Client: The target is nitrogen regulatory protein P-II: MSISATQRVRIEILVDAPLVRLVVATAKEAGVTGYTLVRALGGEGAGGAWREDRVTGAADTKMIFLSVTTTEVADQLVEAFTPLLDSHRLIVWRSMVEVIRSEKF

The starting antibody Fv is: VH: EVKLEESGGGLVQPGGSMKLSCAASGFTIRFHEMDWVRQSPEKGLEWVAEIETDNGEVATNYAESVKGRFTISRDDSRSVVYLQMNNLKPEDTGIYYCTGVWFIYWGQGTTLTVSS VL: DIVLTQSPASLAVSLGQRATISCRASESVHLDLADMLNWFQQKAGQPPKFLIYAASFLHSGVPARFSGSGSGTDFSLIIHPVEEDDTAVYFCQQSKSTPYTFGGGTKLEIK

A model of the two together, with the target as the first chain:
């Protein structure tokens, strides 16, 4: 048996929680087949400080959309999010990663 | 910069047909829901139709008042959304807006008048 | 169909004061993690302009004097302090399910 490593692109999108549905839909249109949603506890950025536990409720909560995909799909995803970057305070970043895959166990 | 520009409006008699176009630039329309919304003094803002991609297939939905008469379509390579309107009625009169990316972006509108 | 009822139909407010516009939905507009209730501003001769999504999130570039509140079926748009540039018609809109529907509008004037 053997262990293989494959080069992939890790995409992350920081988004207001109410918009995660739109992010998921857009990502699927771009060809994403798998993703994970991660809750963000708080932070600070160009839009000001925010925290999950603020009195203003769920509307201030942010999520991270996380997907590891091919370079081709990652490029399409970035293209798909272009009209949202300025309008919805989305932050999109990507990195090259190795994905460790096991064979037969 | 995202831009939507409608064209094709005008005066038409009841029972007639008209086709509206919406030229989109600054984004790739196949990745997003695109809609038509119309406005009249009597009825205000009224959603008309949507087009999107669902599971690799084009999906459309229509307001009940236009179902069977109107057809929304798009040409992804030319970045244009269309609204084919048949069997027009006086109550279809209004300003027709192309809107997209979940109602974030709007065109300036094109006026349709259905009158004898 | 989800009917949105706005009140008042028109409102005259003095410069610097608070304007409150109400929107009531005939059924809950809550879906998953959010209330799918948006607010738009429309000035004479212009298309609607997106102001607020998910009941309370300000769209990019919208001044902080705009705010939204509410949940489920009852929502408010608040403008404080009101400025001359705020003269417009304001619409609520639900985006939970088709047919997507709009409120009848509230005309705001500065007196």
């Amino acid at each position: 048996m053997s262990i293989s490593a494959t080069q992939r692109v890790r995409i992350e999108i920081l988004v207001d929680a109410p918009l995660v549905r739109l992010v998921v839909a857009t990502a699927k249109e771009a060809g994403v087949t798998g993703y994970t949603l991660v809750r963000a506890l708080g932070g600070e950025g160009a839009g000001g400080a925010w925290r999950e536990d603020r009195v203003t409720g769920a509307a201030d909560t942010k999520m991270i959309f996380l997907s590891v995909t091919t370079t081709e799909v990652a490029d399409q995803l970035v293209e798909a999010f272009t009209p949202l970057l300025d309008s919805h305070r989305l932050i999109v970043w990507r990195s090259m990663v190795e994905v460790i895959r096991s064979e037969k166990f | 910069e995202v831009k939507l520009e409608e064209s094709g409006g005008g005066l038409v008699q009841p029972g007639g047909s008209m086709k509206l176009s919406c030229a989109a630039s600054g984004f790739t329309i196949r990745f997003h829901e695109m809609d038509w919304v119309r406005q009249s003094p009597e009825k205000g803002l009224e959603w008309v139709a949507e087009i999107e991609t669902d599971n690799g297939e084009v999906a459309t939905n229509y307001a009940e008042s236009v179902k069977g008469r109107f057809t929304i379509s798009r040409d992804d390579s030319r970045s244009v959304v269309y609204l084919q309107m048949n069997n027009l009625k006086p109550e279809d009169t209004g300003i027709y807006y192309c809107t997209g990316v979940w109602f974030i972006y709007w065109g300036q509108g094109t006026t349709l008048t259905v009158s004898s | 169909d989800i009917v949105l009822t706005q009140s008042p139909a028109s409102l005259a407010v003095s410069l610097g004061q608070r304007a409150t516009i109400s929107c009531r939905a005939s059924e809950s507009v809550h879906l998953d993690l959010a209330d799918m209730l948006n607010w738009f501003q429309q000035k004479a001769g212009q298309p609607p302009k997106f102001l607020i999504y998910a009941a309370s999130f300000l769209h990019s570039g919208v001044p902080a004097r705009f705010s939204g509140s509410g949940s489920g079926t009852d929502f408010s748009l608040i403008i404080h302090p009101v400025e001359e540039d705020d003269t417009a018609v304001y619409f609520c809109q639900q985006s939970k399910s088709t047919p997507y529907t709009f409120g009848g509008g509230t005309k705001l004037e500065i007196k």

Where do they meet?

Consultant: Mostly along the target's helices, with the heavy chain around E29 and Q76 to L84, and the light chain around D16 to R21, S87 and H88. Numbering is sequential along each chain, and residues without a chain label are the target's. All structures and outcomes here are computed, not measured.

Client: What do heavy-chain F27D and light-chain L33R+L58I do?

Consultant: They are predicted to be severely damaging. Heavy-chain F27 originally rests against P83, while light-chain L33 grazes A17 and V20, and light-chain L58 grazes R89. The variant has no reliable placement, so its contacts cannot explain the loss.

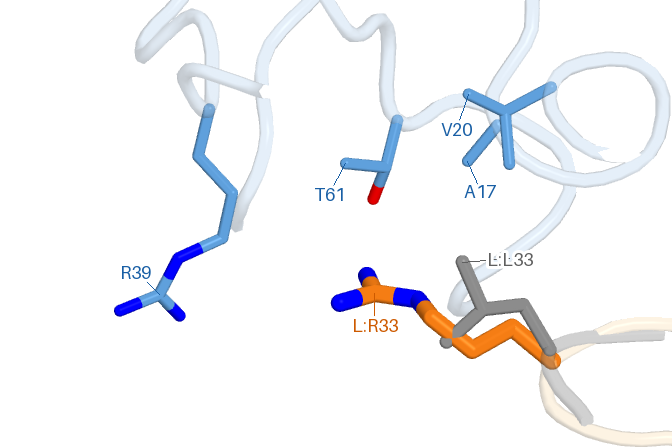
Light-chain L33R, overlaid on the earlier pose, with the old side chain gray, the new one orange and target A17, V20, R39 and T61 blue. The close-ups each come from a single predicted structure, whose polar contacts are dashed; the text goes by what most predictions agree on, which may be fewer bonds.

Client: What about light-chain D32T+Y53F+S60D?

Consultant: The modelled interface deteriorates sharply, leaving no dependable pose. The substitutions remove light-chain D32's salt bridge to R21 and light-chain Y53's hydrogen bond to D16, and put an acid beside S87. Any of these could contribute.

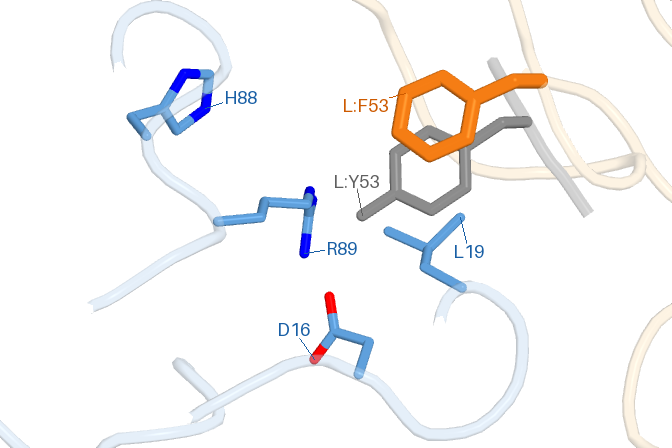
Light-chain Y53F with target D16, L19, H88 and R89.

Client: And heavy-chain T53S with light-chain Y53Q+F57L?

Consultant: This is predicted to be advantageous and becomes the running best. Light-chain Q53 hydrogen-bonds to H88 instead of D16, and light-chain L57 trades A59 for L19, plausibly a good hydrophobic match. Heavy-chain S53 keeps the hydrogen bond to E29. No substitution can be credited alone.

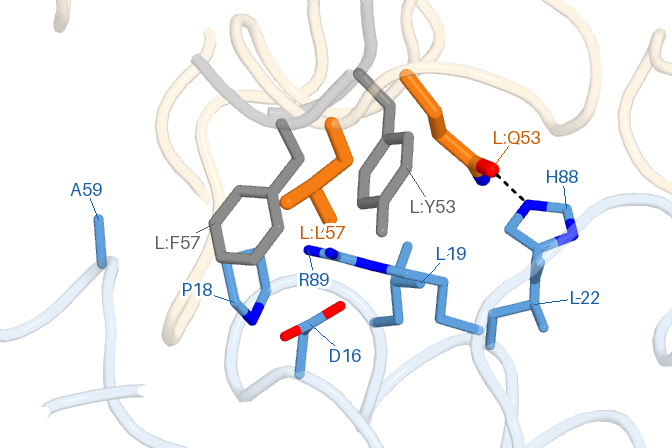
Light-chain Y53Q+F57L with target D16, P18, L19, A59 and H88.

Client: How do heavy-chain F31M+I104L and light-chain D32E fare on that background?

Consultant: The modelled interface deteriorates. Heavy-chain M31 keeps the ring's partners and light-chain E32 still pairs with R21, but heavy-chain L104 loses H88. Side-chain shape may matter there, since leucine and isoleucine differ only in branching.

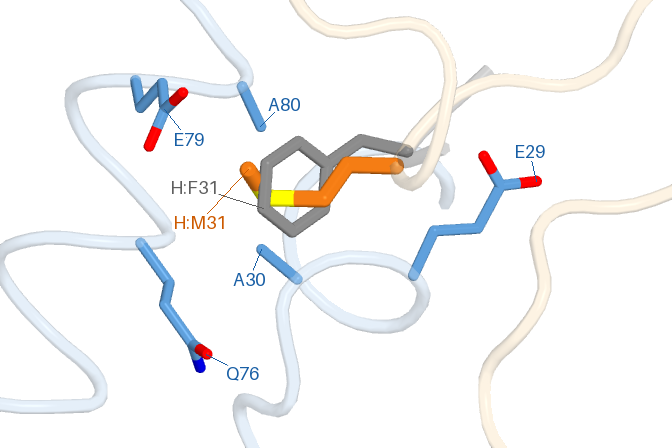
Heavy-chain F31M with target E29, A30, Q76, E79 and A80.

Client: What happens with heavy-chain S53D+I104Y+Y105S?

Consultant: It is predicted to be damaging. Heavy-chain D53 loses the hydrogen bond to E29 and may repel that acid. Heavy-chain Y104 meets S87 instead of H88, and heavy-chain S105 gives up both packing and a backbone hydrogen bond at P83.

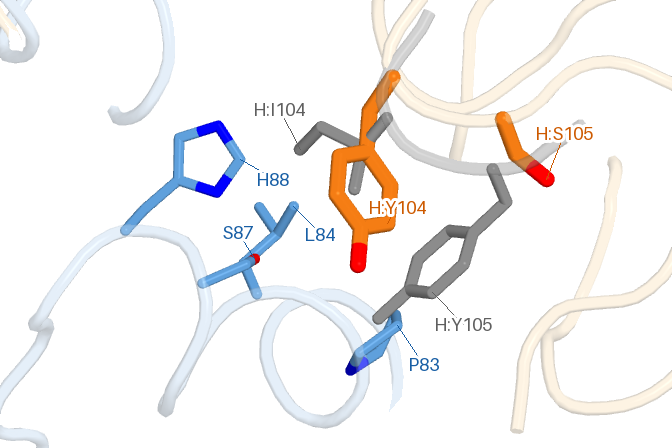
Heavy-chain I104Y+Y105S with target P83, L84, S87 and H88.

Client: And heavy-chain R30D+S53E with light-chain L33P?

Consultant: The predicted damage is large, and no trustworthy pose emerges. In the running best, heavy-chain R30 and S53 hydrogen-bond to Q76 and E29 respectively, and light-chain L33 touches A17. Added acids facing an acidic surface, or proline constraining the loop, might be responsible.

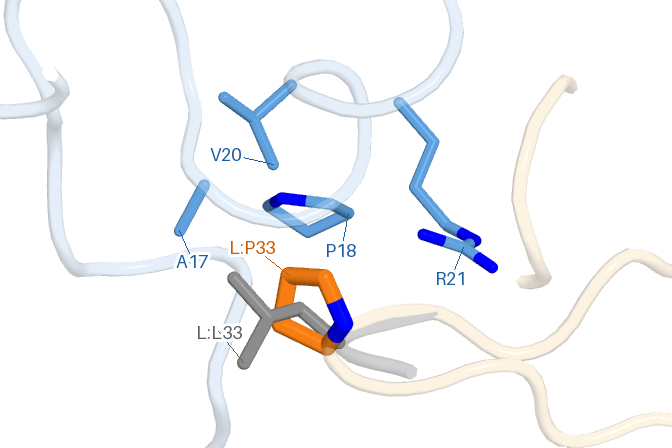
Light-chain L33P with target A17, P18, V20 and R21.

Client: What about heavy-chain E33P with light-chain L33Y+M36E?

Consultant: The modelled interface improves, making this the running best. Light-chain Y33 reaches V20, L37 and M63, where leucine meets A17. Light-chain E36 forms a salt bridge with R21, where methionine has no lasting contact. Heavy-chain position 33 stays off the target. The wider packing and new charge pair are plausible, unseparated causes.

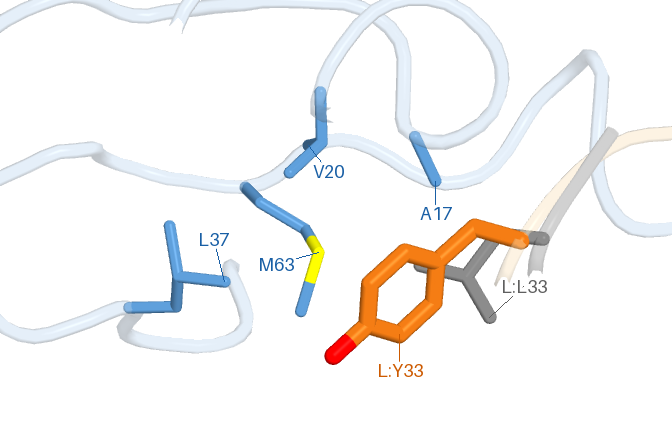
Light-chain L33Y with target A17, V20, L37 and M63.

Client: How does light-chain S56T+H59D+S97E compare?

Consultant: It is predicted to be tolerated, with essentially no change, so the running best stands. Light-chain D59 settles against S87, which histidine only brushes. Light-chain T56 loses a marginal touch on A59, and light-chain position 97 remains unengaged.

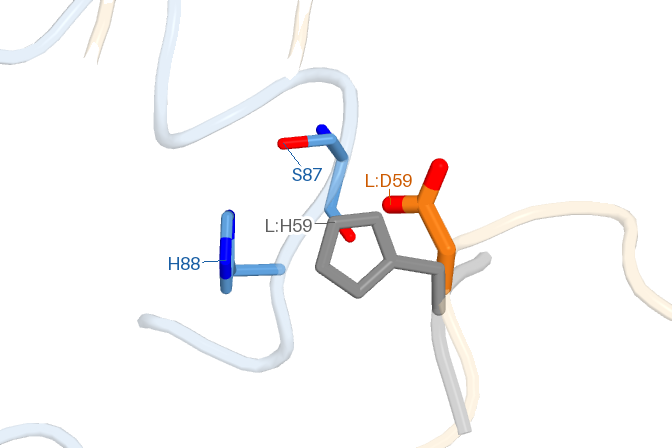
Light-chain H59D with target S87 and H88.

Client: And heavy-chain H32R+Y105W with light-chain S60D?

Consultant: The modelled interface deteriorates greatly, and the antibody cannot be placed with confidence. All the replaced residues hydrogen-bond to target backbone: heavy-chain H32 at A80, heavy-chain Y105 at P83, and light-chain S60 at D86 and S87. Such close fits may leave little room for extra bulk or charge.

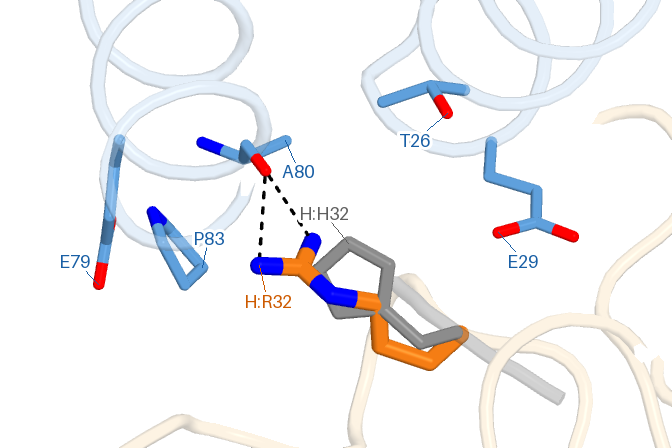
Heavy-chain H32R with target T26, E29, E79, A80 and P83.

Client: What does heavy-chain F27I+F31A+I104Y do?

Consultant: It is predicted to be very damaging. Heavy-chain F31 spans E29, A30, Q76, E79 and A80, whereas alanine reaches only A80. Heavy-chain I27 retains P83 and heavy-chain Y104 retains H88, so the missing heavy-chain F31 ring is the likeliest cause. Neighbouring contacts with Q76 and P83 also disappear.

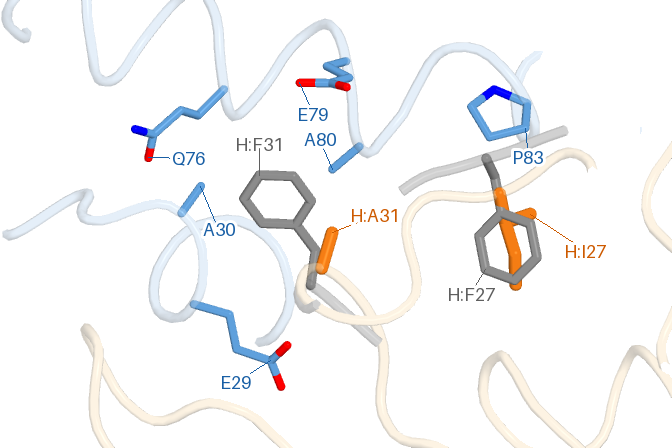
Heavy-chain F27I+F31A with target E29, A30, Q76, E79, A80 and P83.

Client: What about heavy-chain F31V+Y105L with light-chain L31Y?

Consultant: Here the modelled interface deteriorates markedly. Heavy-chain V31 holds only A30 and A80, and heavy-chain L105 lets go of P83, while light-chain Y31 still lies against R21. Smaller aliphatic side chains seem unable to match the rings' reach.

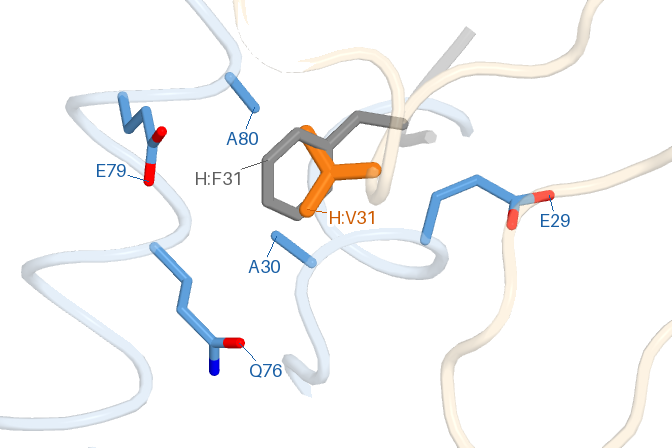
Heavy-chain F31V with target E29, A30, Q76, E79 and A80.

Client: And heavy-chain E52R with light-chain S56T+K96L?

Consultant: That variant is predicted to be advantageous and becomes the running best. Direct contacts explain little: heavy-chain R52 and light-chain T56 have no stable partner, and light-chain L96 merely grazes R21. Elsewhere, light-chain Y33 gains A17. Heavy-chain E52 approaches E29 in some earlier variants, so reversing its charge may ease repulsion.

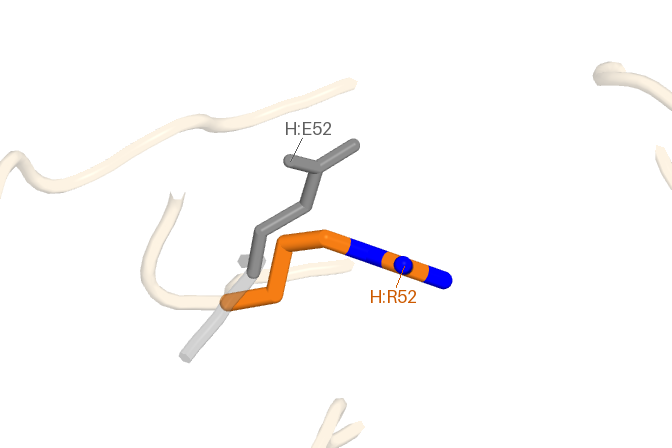
Heavy-chain E52R, with no target residue close enough to draw.

Client: How does heavy-chain F27G+R30Y+D54A fare?

Consultant: Severe damage is predicted. Heavy-chain G27 loses P83, heavy-chain Y30 loses the hydrogen bond to Q76, and heavy-chain T28's bond to E79 goes too, suggesting a loosened loop. Removing heavy-chain D54's charge near E29 does not compensate.

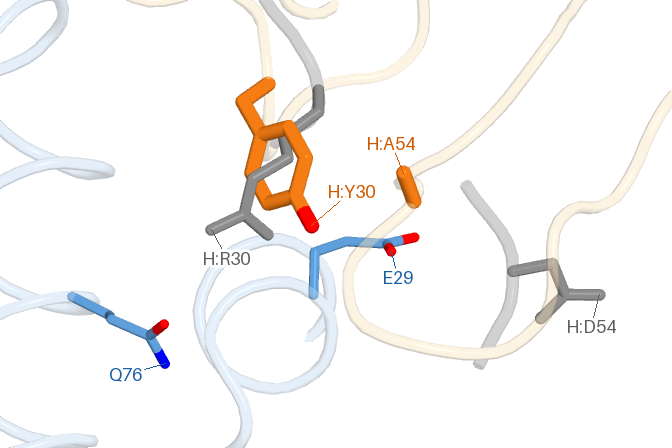
Heavy-chain R30Y+D54A with target E29 and Q76.

Client: What about heavy-chain V101M with light-chain H59L+L96T?

Consultant: The modelled interface deteriorates. Heavy-chain M101 keeps P83 and L84, and light-chain T96 still skims R21. Light-chain L59 cannot make histidine's hydrogen bond to the S87 backbone, which may matter alongside reduced heavy-chain packing at E29, E79 and P83.

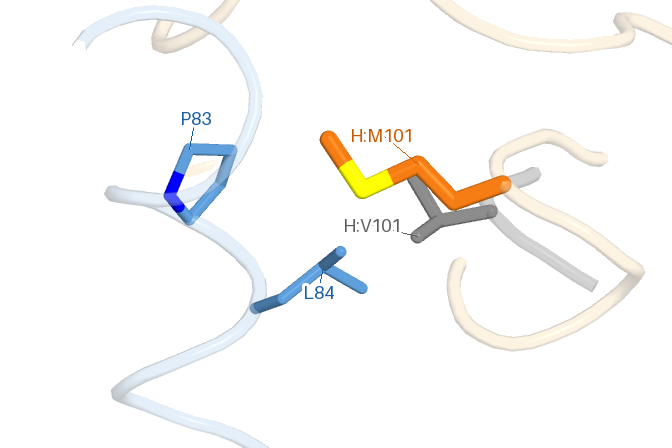
Heavy-chain V101M with target P83 and L84.

Client: And heavy-chain H32Q+S53D with light-chain D32V?

Consultant: This is predicted to be strongly damaging. Heavy-chain Q32 keeps the bond to A80 but loses P83, and heavy-chain D53 hardly reaches E29, again suggesting repulsion. Light-chain V32 drops an already faint contact with R21, and light-chain Y33 loses M63.

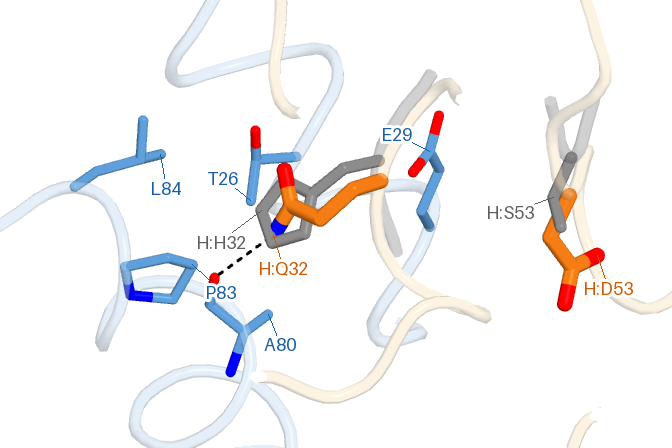
Heavy-chain H32Q+S53D with target T26, E29, A80, P83 and L84.

Client: Which design comes out best overall?

Consultant: The one carrying heavy-chain E33P+E52R+T53S and light-chain L33Y+M36E+Y53Q+S56T+F57L+K96L. Its modelled interface improves greatly on the start, though the prediction is only moderately confident.

Its sequence is: VH: EVKLEESGGGLVQPGGSMKLSCAASGFTIRFHPMDWVRQSPEKGLEWVAEIRSDNGEVATNYAESVKGRFTISRDDSRSVVYLQMNNLKPEDTGIYYCTGVWFIYWGQGTTLTVSS VL: DIVLTQSPASLAVSLGQRATISCRASESVHLDYADELNWFQQKAGQPPKFLIQAATLLHSGVPARFSGSGSGTDFSLIIHPVEEDDTAVYFCQQSLSTPYTFGGGTKLEIK

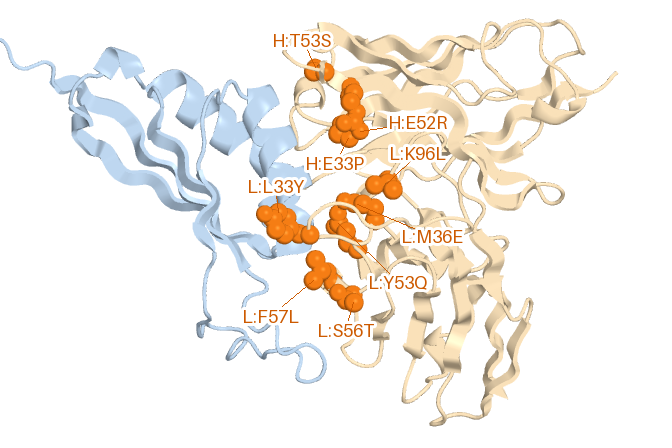
The final complex, with the target pale blue, the binder pale orange and side chains that differ from the start as orange spheres.

Client: So what does this target want from a binder?

Consultant: Since the substitutions come in groups, individual preferences are inferences. The predictions favor rings around A80 and P83: heavy-chain F27, F31, H32 and Y105, the last two also hydrogen-bonding to target backbone. Hydrophobic heavy-chain V101, W102 and I104 cover L84, L22 and H88, while polar heavy-chain T28 and R30 bond to E79 and Q76. Beside E29, a small neutral residue suits heavy-chain position 53.

They also favor light-chain E36 opposite R21, aromatic light-chain Y33 reaching M63, aliphatic light-chain L57 against P18 and L19, and hydrogen-bonding light-chain Q53, H59 and S60 along the D86 to H88 loop.

The predictions argue against shrinking the heavy-chain aromatics, enlarging heavy-chain H32 or Y105, and placing acids at heavy-chain positions 27, 30 and 53 or light-chain position 60.